The target was Glycine-rich protein 2-like, or a domain of it, with the sequence: MAAERAKGTVKWFNGSKGFGFISPDDGGQDLFVHHSSVKADGFPNLKDGDAVEFTVGTDNDGRAKAIDL

The starting design was a helical minibinder of 92 residues: DEESEDSEEDAREILRRFKETISEVIEKAKEAKRKGKSEEEIKKLIKQAKNNLGWLKEFIEEVDDDFSDEFKRAAKEYIEEVLAEIEEIAKQ

Structure prediction before any mutation:
């Protein structure tokens, strides 16, 4: 199945710890984001309210998260 | 010292933001149950809350022992409160 790109905004992101949450534009669930899923030129520049594009992925336990930012 | 104090203050802000994020989902689940929404919709919201709680637990495990026992206790108490709320929503 092809990965679908979604758009949203950074709900909050803590640059020190390198994680936060994304609010999808479509009103879906807020999604965890870890800095390792952000292109090197995007981290640590994520700020609350930034517009982002991402793919919805899952971790090893099946938890939804934002990846490929 | 200032650097250690800034790190713990940062962790308290993260906990506050986790609480906001998780509580929003819990309130949505409570509202959905109150409005008689489908079991599927309520289960989806509960899963979202559990997933977010899992991320919080991982953050707490990553926190250095340099942080106060008071911070760690507060985080644990919140997690227990959320788990109890989830159980009540799933039971009703």
């Amino acid at each position: 199945m092809a990965a679908e790109r979604a758009k949203g905004t950074v709900k909050w992101f803590n640059g020190s710890k390198g994680f936060g949450f994304i609010s999808p534009d479509d009103g879906g669930q807020d999604l965890f984001v870890h800095h390792s899923s952000v292109k090197a030129d995007g981290f640590p520049n994520l700020k609350d309210g930034d517009a982002v594009e991402f793919t919805v992925g899952t971790d090893n336990d099946g938890r939804a998260k934002a990846i490929d930012l | 010292d200032e650097e250690s104090e800034d790190s713990e203050e940062d962790a308290r802000e993260i906990l506050r933001r986790f609480k906001e994020t998780i509580s929003e989902v819990i309130e949505k689940a409570k509202e959905a149950k109150r409005k008689g929404k489908s079991e599927e919709e309520i289960k989806k919201l509960i899963k979202q809350a559990k997933n977010n709680l899992g991320w919080l637990k991982e953050f707490i495990e990553e926190v250095d022992d340099d942080f106060s026992d008071e911070f760690k206790r507060a985080a644990k108490e919140y997690i227990e409160e959320v788990l109890a709320e989830i159980e009540e929503i799933a039971k009703q």

The site lay on the target's strands, where W12, F19, F21 and F32 formed an exposed aromatic patch. Polar and charged residues bordered it, including K11, N14, K17, Q29, D30, D48, D59 and R63. The binder faced it with its first two helices. All structures and outcomes here were computed, and none was tested at the bench.

The first trial was E24R/Q48H/E58Q. Binder E24 had paired with target K11, Q48 had rested on target Q29, and E58 had paired with target R63. Predicted binding was weaker. R24 bridged to target D30 but sat beside the positive K11, H48 added a backbone hydrogen bond, and Q58 only grazed R63. Giving up both salt bridges probably outweighed the gains.

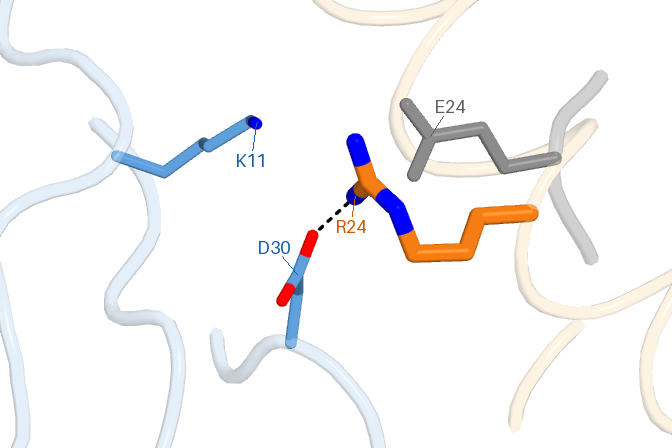
E24R beside target K11 and D30, with the old side chain gray, the new one orange and target residues blue. Only one of the repeated predictions is pictured each time, with dashes for its possible hydrogen bonds; the discussion ignores those that don't recur across predictions.

Trial 2 made R17K/Q48A/W55Y/E58D in the starting design. Binder R17 had lain on target W12 and paired with D48, while W55 had covered target F32, D59 and R63. Computed binding was essentially unchanged. K17 kept its tryptophan contact without the salt bridge, and Y55 hydrogen-bonded to target D59. A48 and D58 held their predecessors' partners, so these swaps seemed either tolerated or mutually offsetting.

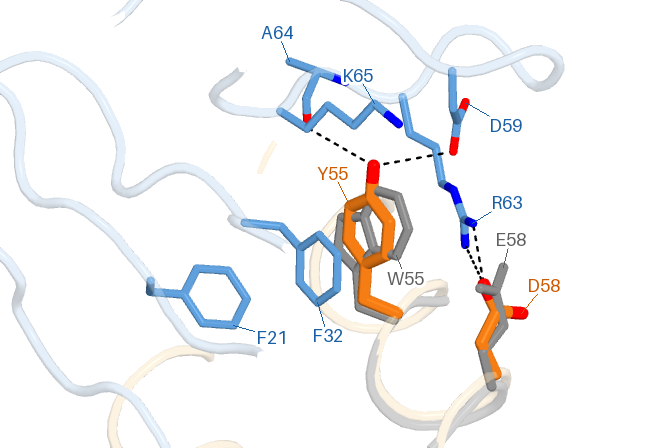
W55Y and E58D near target F32, D59 and R63.

Trial 3 was D6E/I14T/T21I/N51D. Binder I14 had touched target N14, K17 and F19, T21 had hydrogen-bonded to target W12 and touched F21, and N51 had leaned on target R63. Computed binding went up, making this the current lead. The new I21 spread across target K11, F21 and D30, T14 hydrogen-bonded to target N14, and E6 stayed out of contact. Broader packing at 21 and an acid, D51, beside the arginine were both plausible contributors.

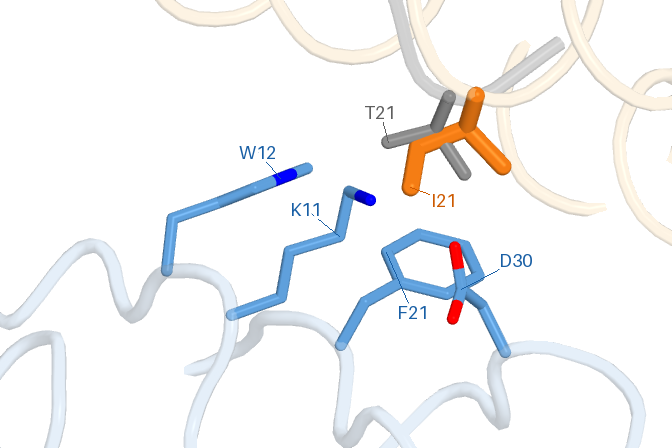
T21I among target K11, W12, F21 and D30.

In trial 4, S7T/F18A/F59Y, binder S7 had only brushed target K17, F18 had nestled against target W12, F19 and F21, and F59 had covered target K17 and F19. The predicted effect was strongly negative. T7 and Y59 kept the old contacts, but A18 reached only W12, which pointed to the missing ring as the main cost.

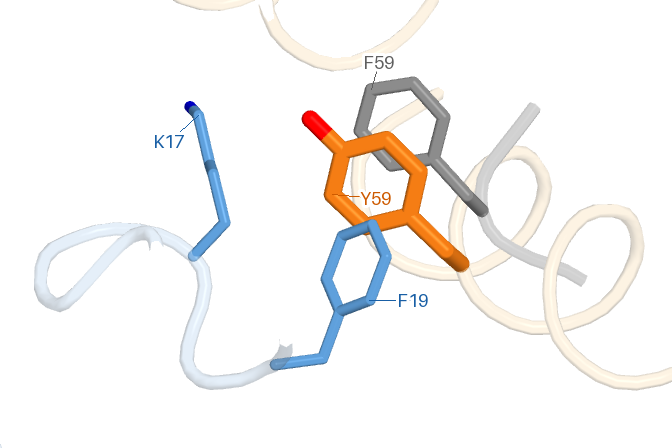
F59Y beside target K17 and F19.

Trial 5, S7A/F18A/Q48R/D51E, replaced the same ring along with the binder residues lying on target Q29 and R63. Predicted binding was much weaker. R48 hydrogen-bonded to the target backbone at Q29 and D30, and E51 reached target A64, but A18 again lost both phenylalanines. Extra polar bonds at the rim apparently could not pay for a hole in the middle.

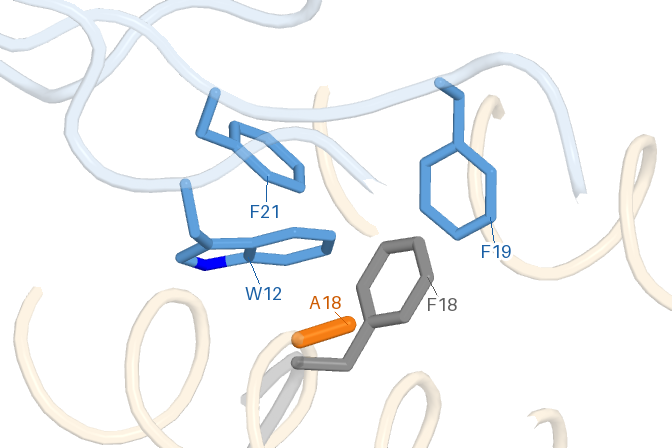
F18A against target W12, F19 and F21.

Trial 6 brought T14W/E24W/Q48L/F59V to binder positions that had touched, in turn, target N14 and the aromatic patch, K11, Q29, and K17 with F19. It was predicted to impair binding. W14 still met target W12 and F19 but lost the hydrogen bond, W24 traded its salt bridge for contact with Q29, and V59 left target K17 for F32. Hydrophobic side chains seemed a poor exchange for the polar interactions.

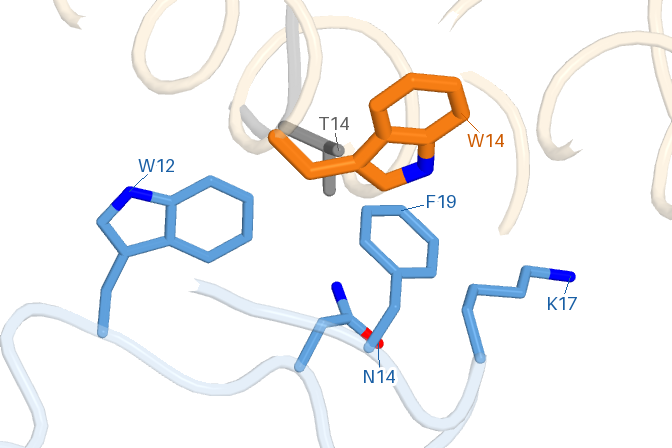
T14W near target W12, N14, K17 and F19.

Trial 7, E24A/Q48M/E58V/F59L, changed the binder's partners for target K11, Q29, R63 and the K17 and F19 pair. Computed binding went down. M48 stayed on Q29, but A24 made no lasting contact, V58 hardly reached R63, and L59 shifted from target K17 to F32. As in the first trial, two salt bridges disappeared together, which may explain the decline.

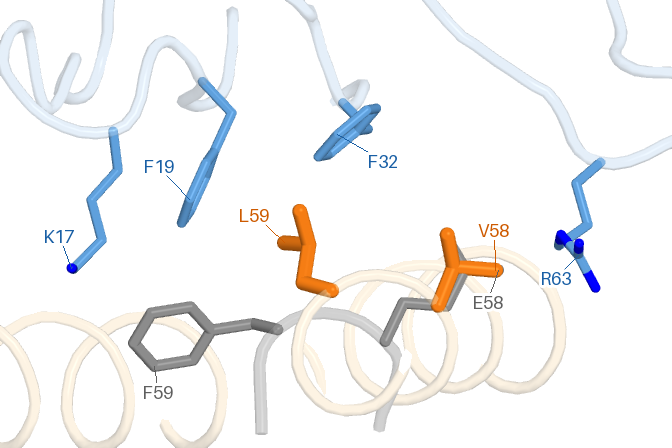
F59L and E58V with target K17, F19, F32 and R63.

Trial 8 was S7Y/D10T/G54K. Binder S7 had skimmed target K17, D10 had hydrogen-bonded to target N14 and S16, and the G54 backbone had bonded to target R63. The predicted effect was negative. Y7 gained a hydrogen bond to target K17 and K54 a salt bridge to target D61, yet T10 scarcely met N14 or S16. The lost carboxylate was a likely cost, though binder W55 also slipped off target D59.

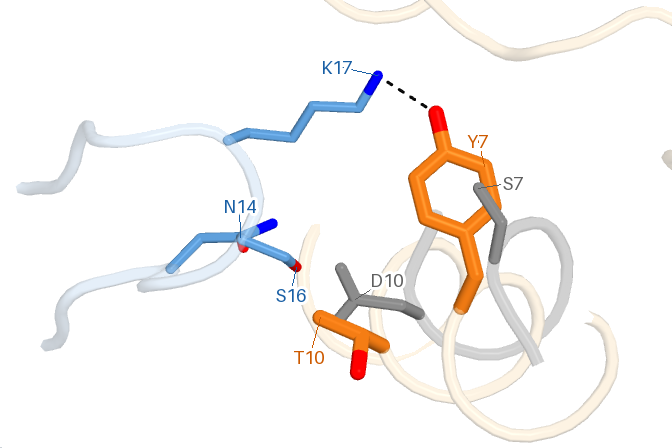
D10T and S7Y near target N14, S16 and K17.

Trial 9, D10E/Q48A/W55F, lengthened the acid facing target N14 and S16, trimmed the residue on target Q29, and replaced the indole spanning target F32, D59, R63 and K65. Predicted binding was weaker. E10 bonded only to S16, and F55 kept just F32 and R63. A smaller ring with no hydrogen-bond donor probably suited this partly polar spot less well.

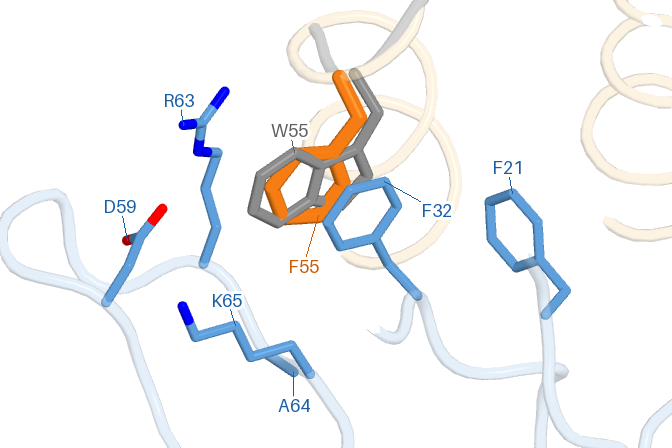
W55F near target F32, D59, R63 and K65.

In trial 10, S7P/D10K/E24D altered the binder residues next to target K17, N14 with S16, and K11. Computed binding went down. P7 drifted out of contact, K10 failed to make the aspartate's hydrogen bonds, and the shorter D24 no longer paired with K11. Lysine cannot accept hydrogen bonds as a carboxylate does, and proline may also have disturbed the helix.

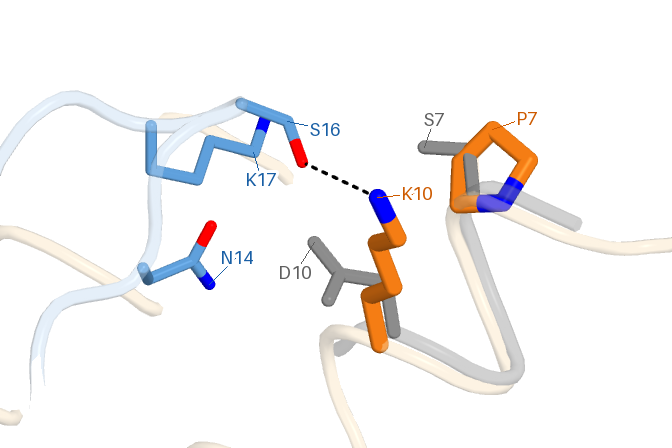
D10K and S7P near target N14, S16 and K17.

Trial 11 was D10I/R17Y/G54T/E58V. The old residues had engaged target N14 and S16, W12 and D48, and, for the last two, R63. These edits were predicted to impair binding severely. The binder could not be placed with confidence, so no new contacts could be read. Stripping charged anchors from both helices at once was a plausible cause.

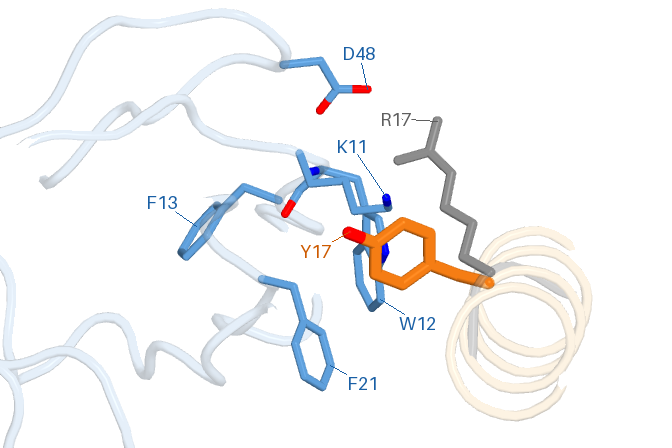
R17Y, laid onto the earlier design's pose, near target K11, W12 and D48.

Trial 12, D10E/T14I/W55Y, revisited the binder's hydrogen bonds to target N14 and S16 and its ring on target F32, D59 and R63. Predicted binding was stronger, and this became the current lead. E10 held both hydrogen bonds, and the restored I14 lay on target K17 and F19. Y55 bonded to target D59 and the backbone of R63 and A64, though binder E24 lost its bridge to K11. Tyrosine offered both a ring and a hydroxyl, but it had brought no net gain in trial 2, so the combination may have mattered.

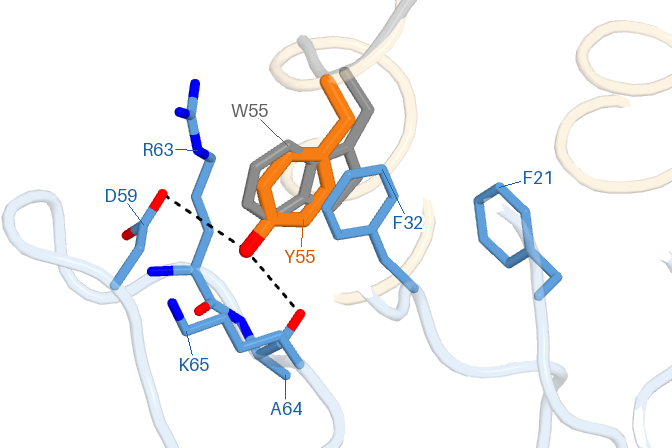
W55Y among target F32, D59, R63 and A64.

Trial 13 made E10K/R17H/K28E/K47L. Besides the binder's links to target N14, S16, W12 and D48, it changed K28, barely on target Q29, and K47, bonded to the target's G62 backbone. Computed binding went down sharply. K10 and L47 made no stable contact, and H17 kept W12 without the salt bridge. A new hydrogen bond from E28 to Q29 was probably too little to offset those losses.

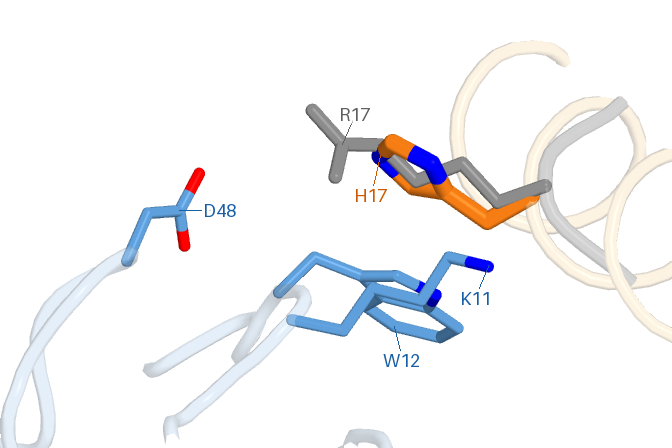
R17H near target K11, W12 and D48.

Trial 14, D1S/V63L/D69R, changed two binder loop residues and one in helix 3, none in steady contact with the target. The predicted effect was positive, and the variant became the current lead. The new residues made no steady contacts either, so the interface did not explain the gain.

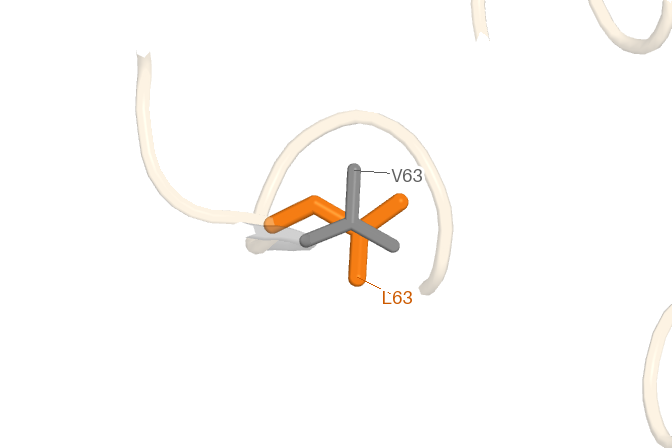
V63L, with no target residue close enough to be drawn.

Trial 15 was K28R/Q48S/E58D. Binder K28 and Q48 had rested on target Q29, and E58 had paired with target R63 while sitting near the acidic D59 and D61. Predicted binding stayed about level, and the current lead was kept. R28 made only glancing contacts, S48 remained on Q29, and D58 kept the salt bridge. Either acid seemed to serve at 58.

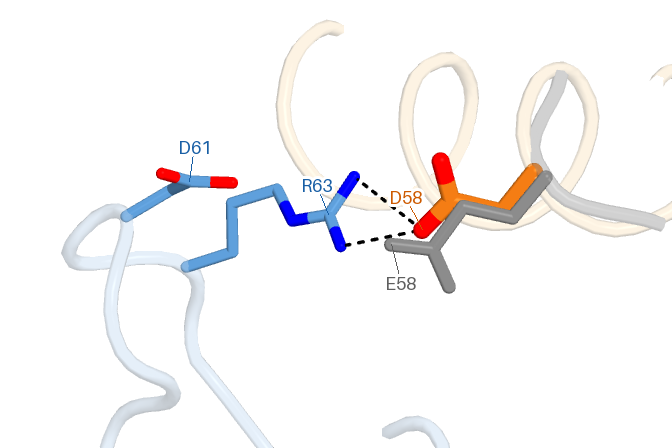
E58D near target D61 and R63.

Trial 16, F18V/E58K/F59M, replaced the binder rings on target F19, F21 and K17, and the acid paired with target R63. It was predicted to impair binding. V18 touched only target W12, and M59 only F19. K58 found target D59 but faced the like charge of R63. Thinner coverage of the aromatic patch was a likely cause, echoing the alanine variants.

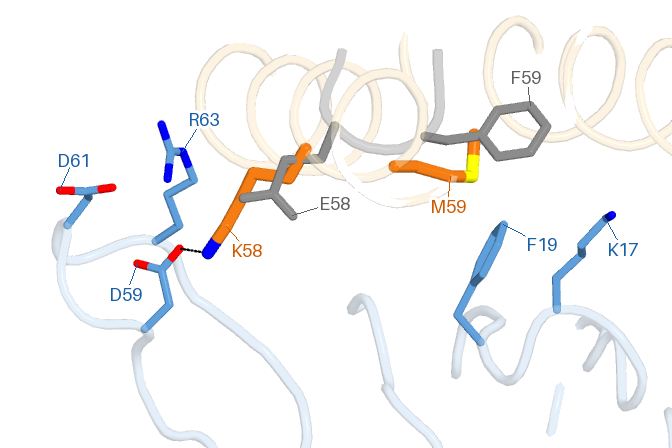
E58K and F59M near target K17, F19, D59 and R63.

Trial 17 was E10R/R17F/L45I. Binder E10 had bonded to target N14, R17 had engaged target W12 and D48, and L45 had touched target Q29. Predicted binding was far weaker. I45 made a backbone hydrogen bond to Q29, but R10 lost contact and F17 lay on W12 with no charge to offer D48. Every trial changing both the acid at 10 and the arginine at 17 had fared very poorly, suggesting that they anchored helix 1 together.

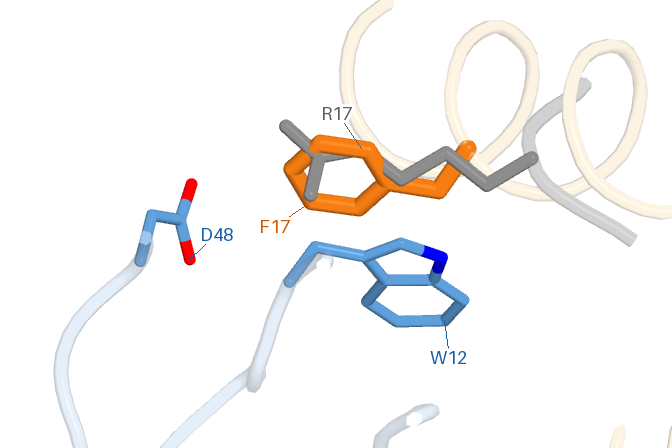
R17F beside target W12 and D48.

The best design came from trial 14 and carried D1S/D6E/D10E/T21I/N51D/W55Y/V63L/D69R relative to the start. Its predicted binding was much stronger than the starting design's, with a confidently modelled interface. Its sequence was: SEESEESEEEAREILRRFKEIISEVIEKAKEAKRKGKSEEEIKKLIKQAKDNLGYLKEFIEELDDDFSREFKRAAKEYIEEVLAEIEEIAKQ

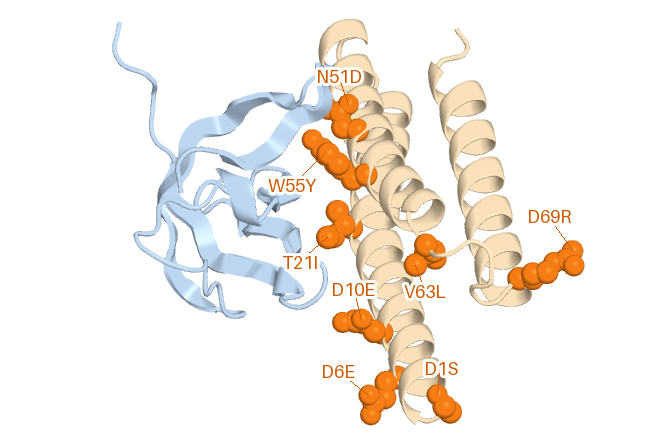
The final complex, with the target pale blue, the binder pale orange and side chains differing from the start as orange spheres.

The predictions favored a hydrophobic center on the target's aromatic patch: phenylalanine at binder positions 18 and 59, with isoleucine at 21 and isoleucine or threonine at 14. At 55 they favored a ring able to hydrogen-bond, ending with tyrosine against target F32 and D59. Around that center they favored an acid at binder 10 for target N14, arginine at 17 for target W12 and D48 (lysine seemed tolerated), and acids at 51 and 58 for target R63. Binder 48 accepted small residues, and E24 was best left alone, although its salt bridge did not persist.

Because edits came in groups, these preferences remained inferences. The clearest things to avoid were shrinking binder F18, removing the acid at 10, especially together with R17, and leaving target R63 without an acidic partner at 58.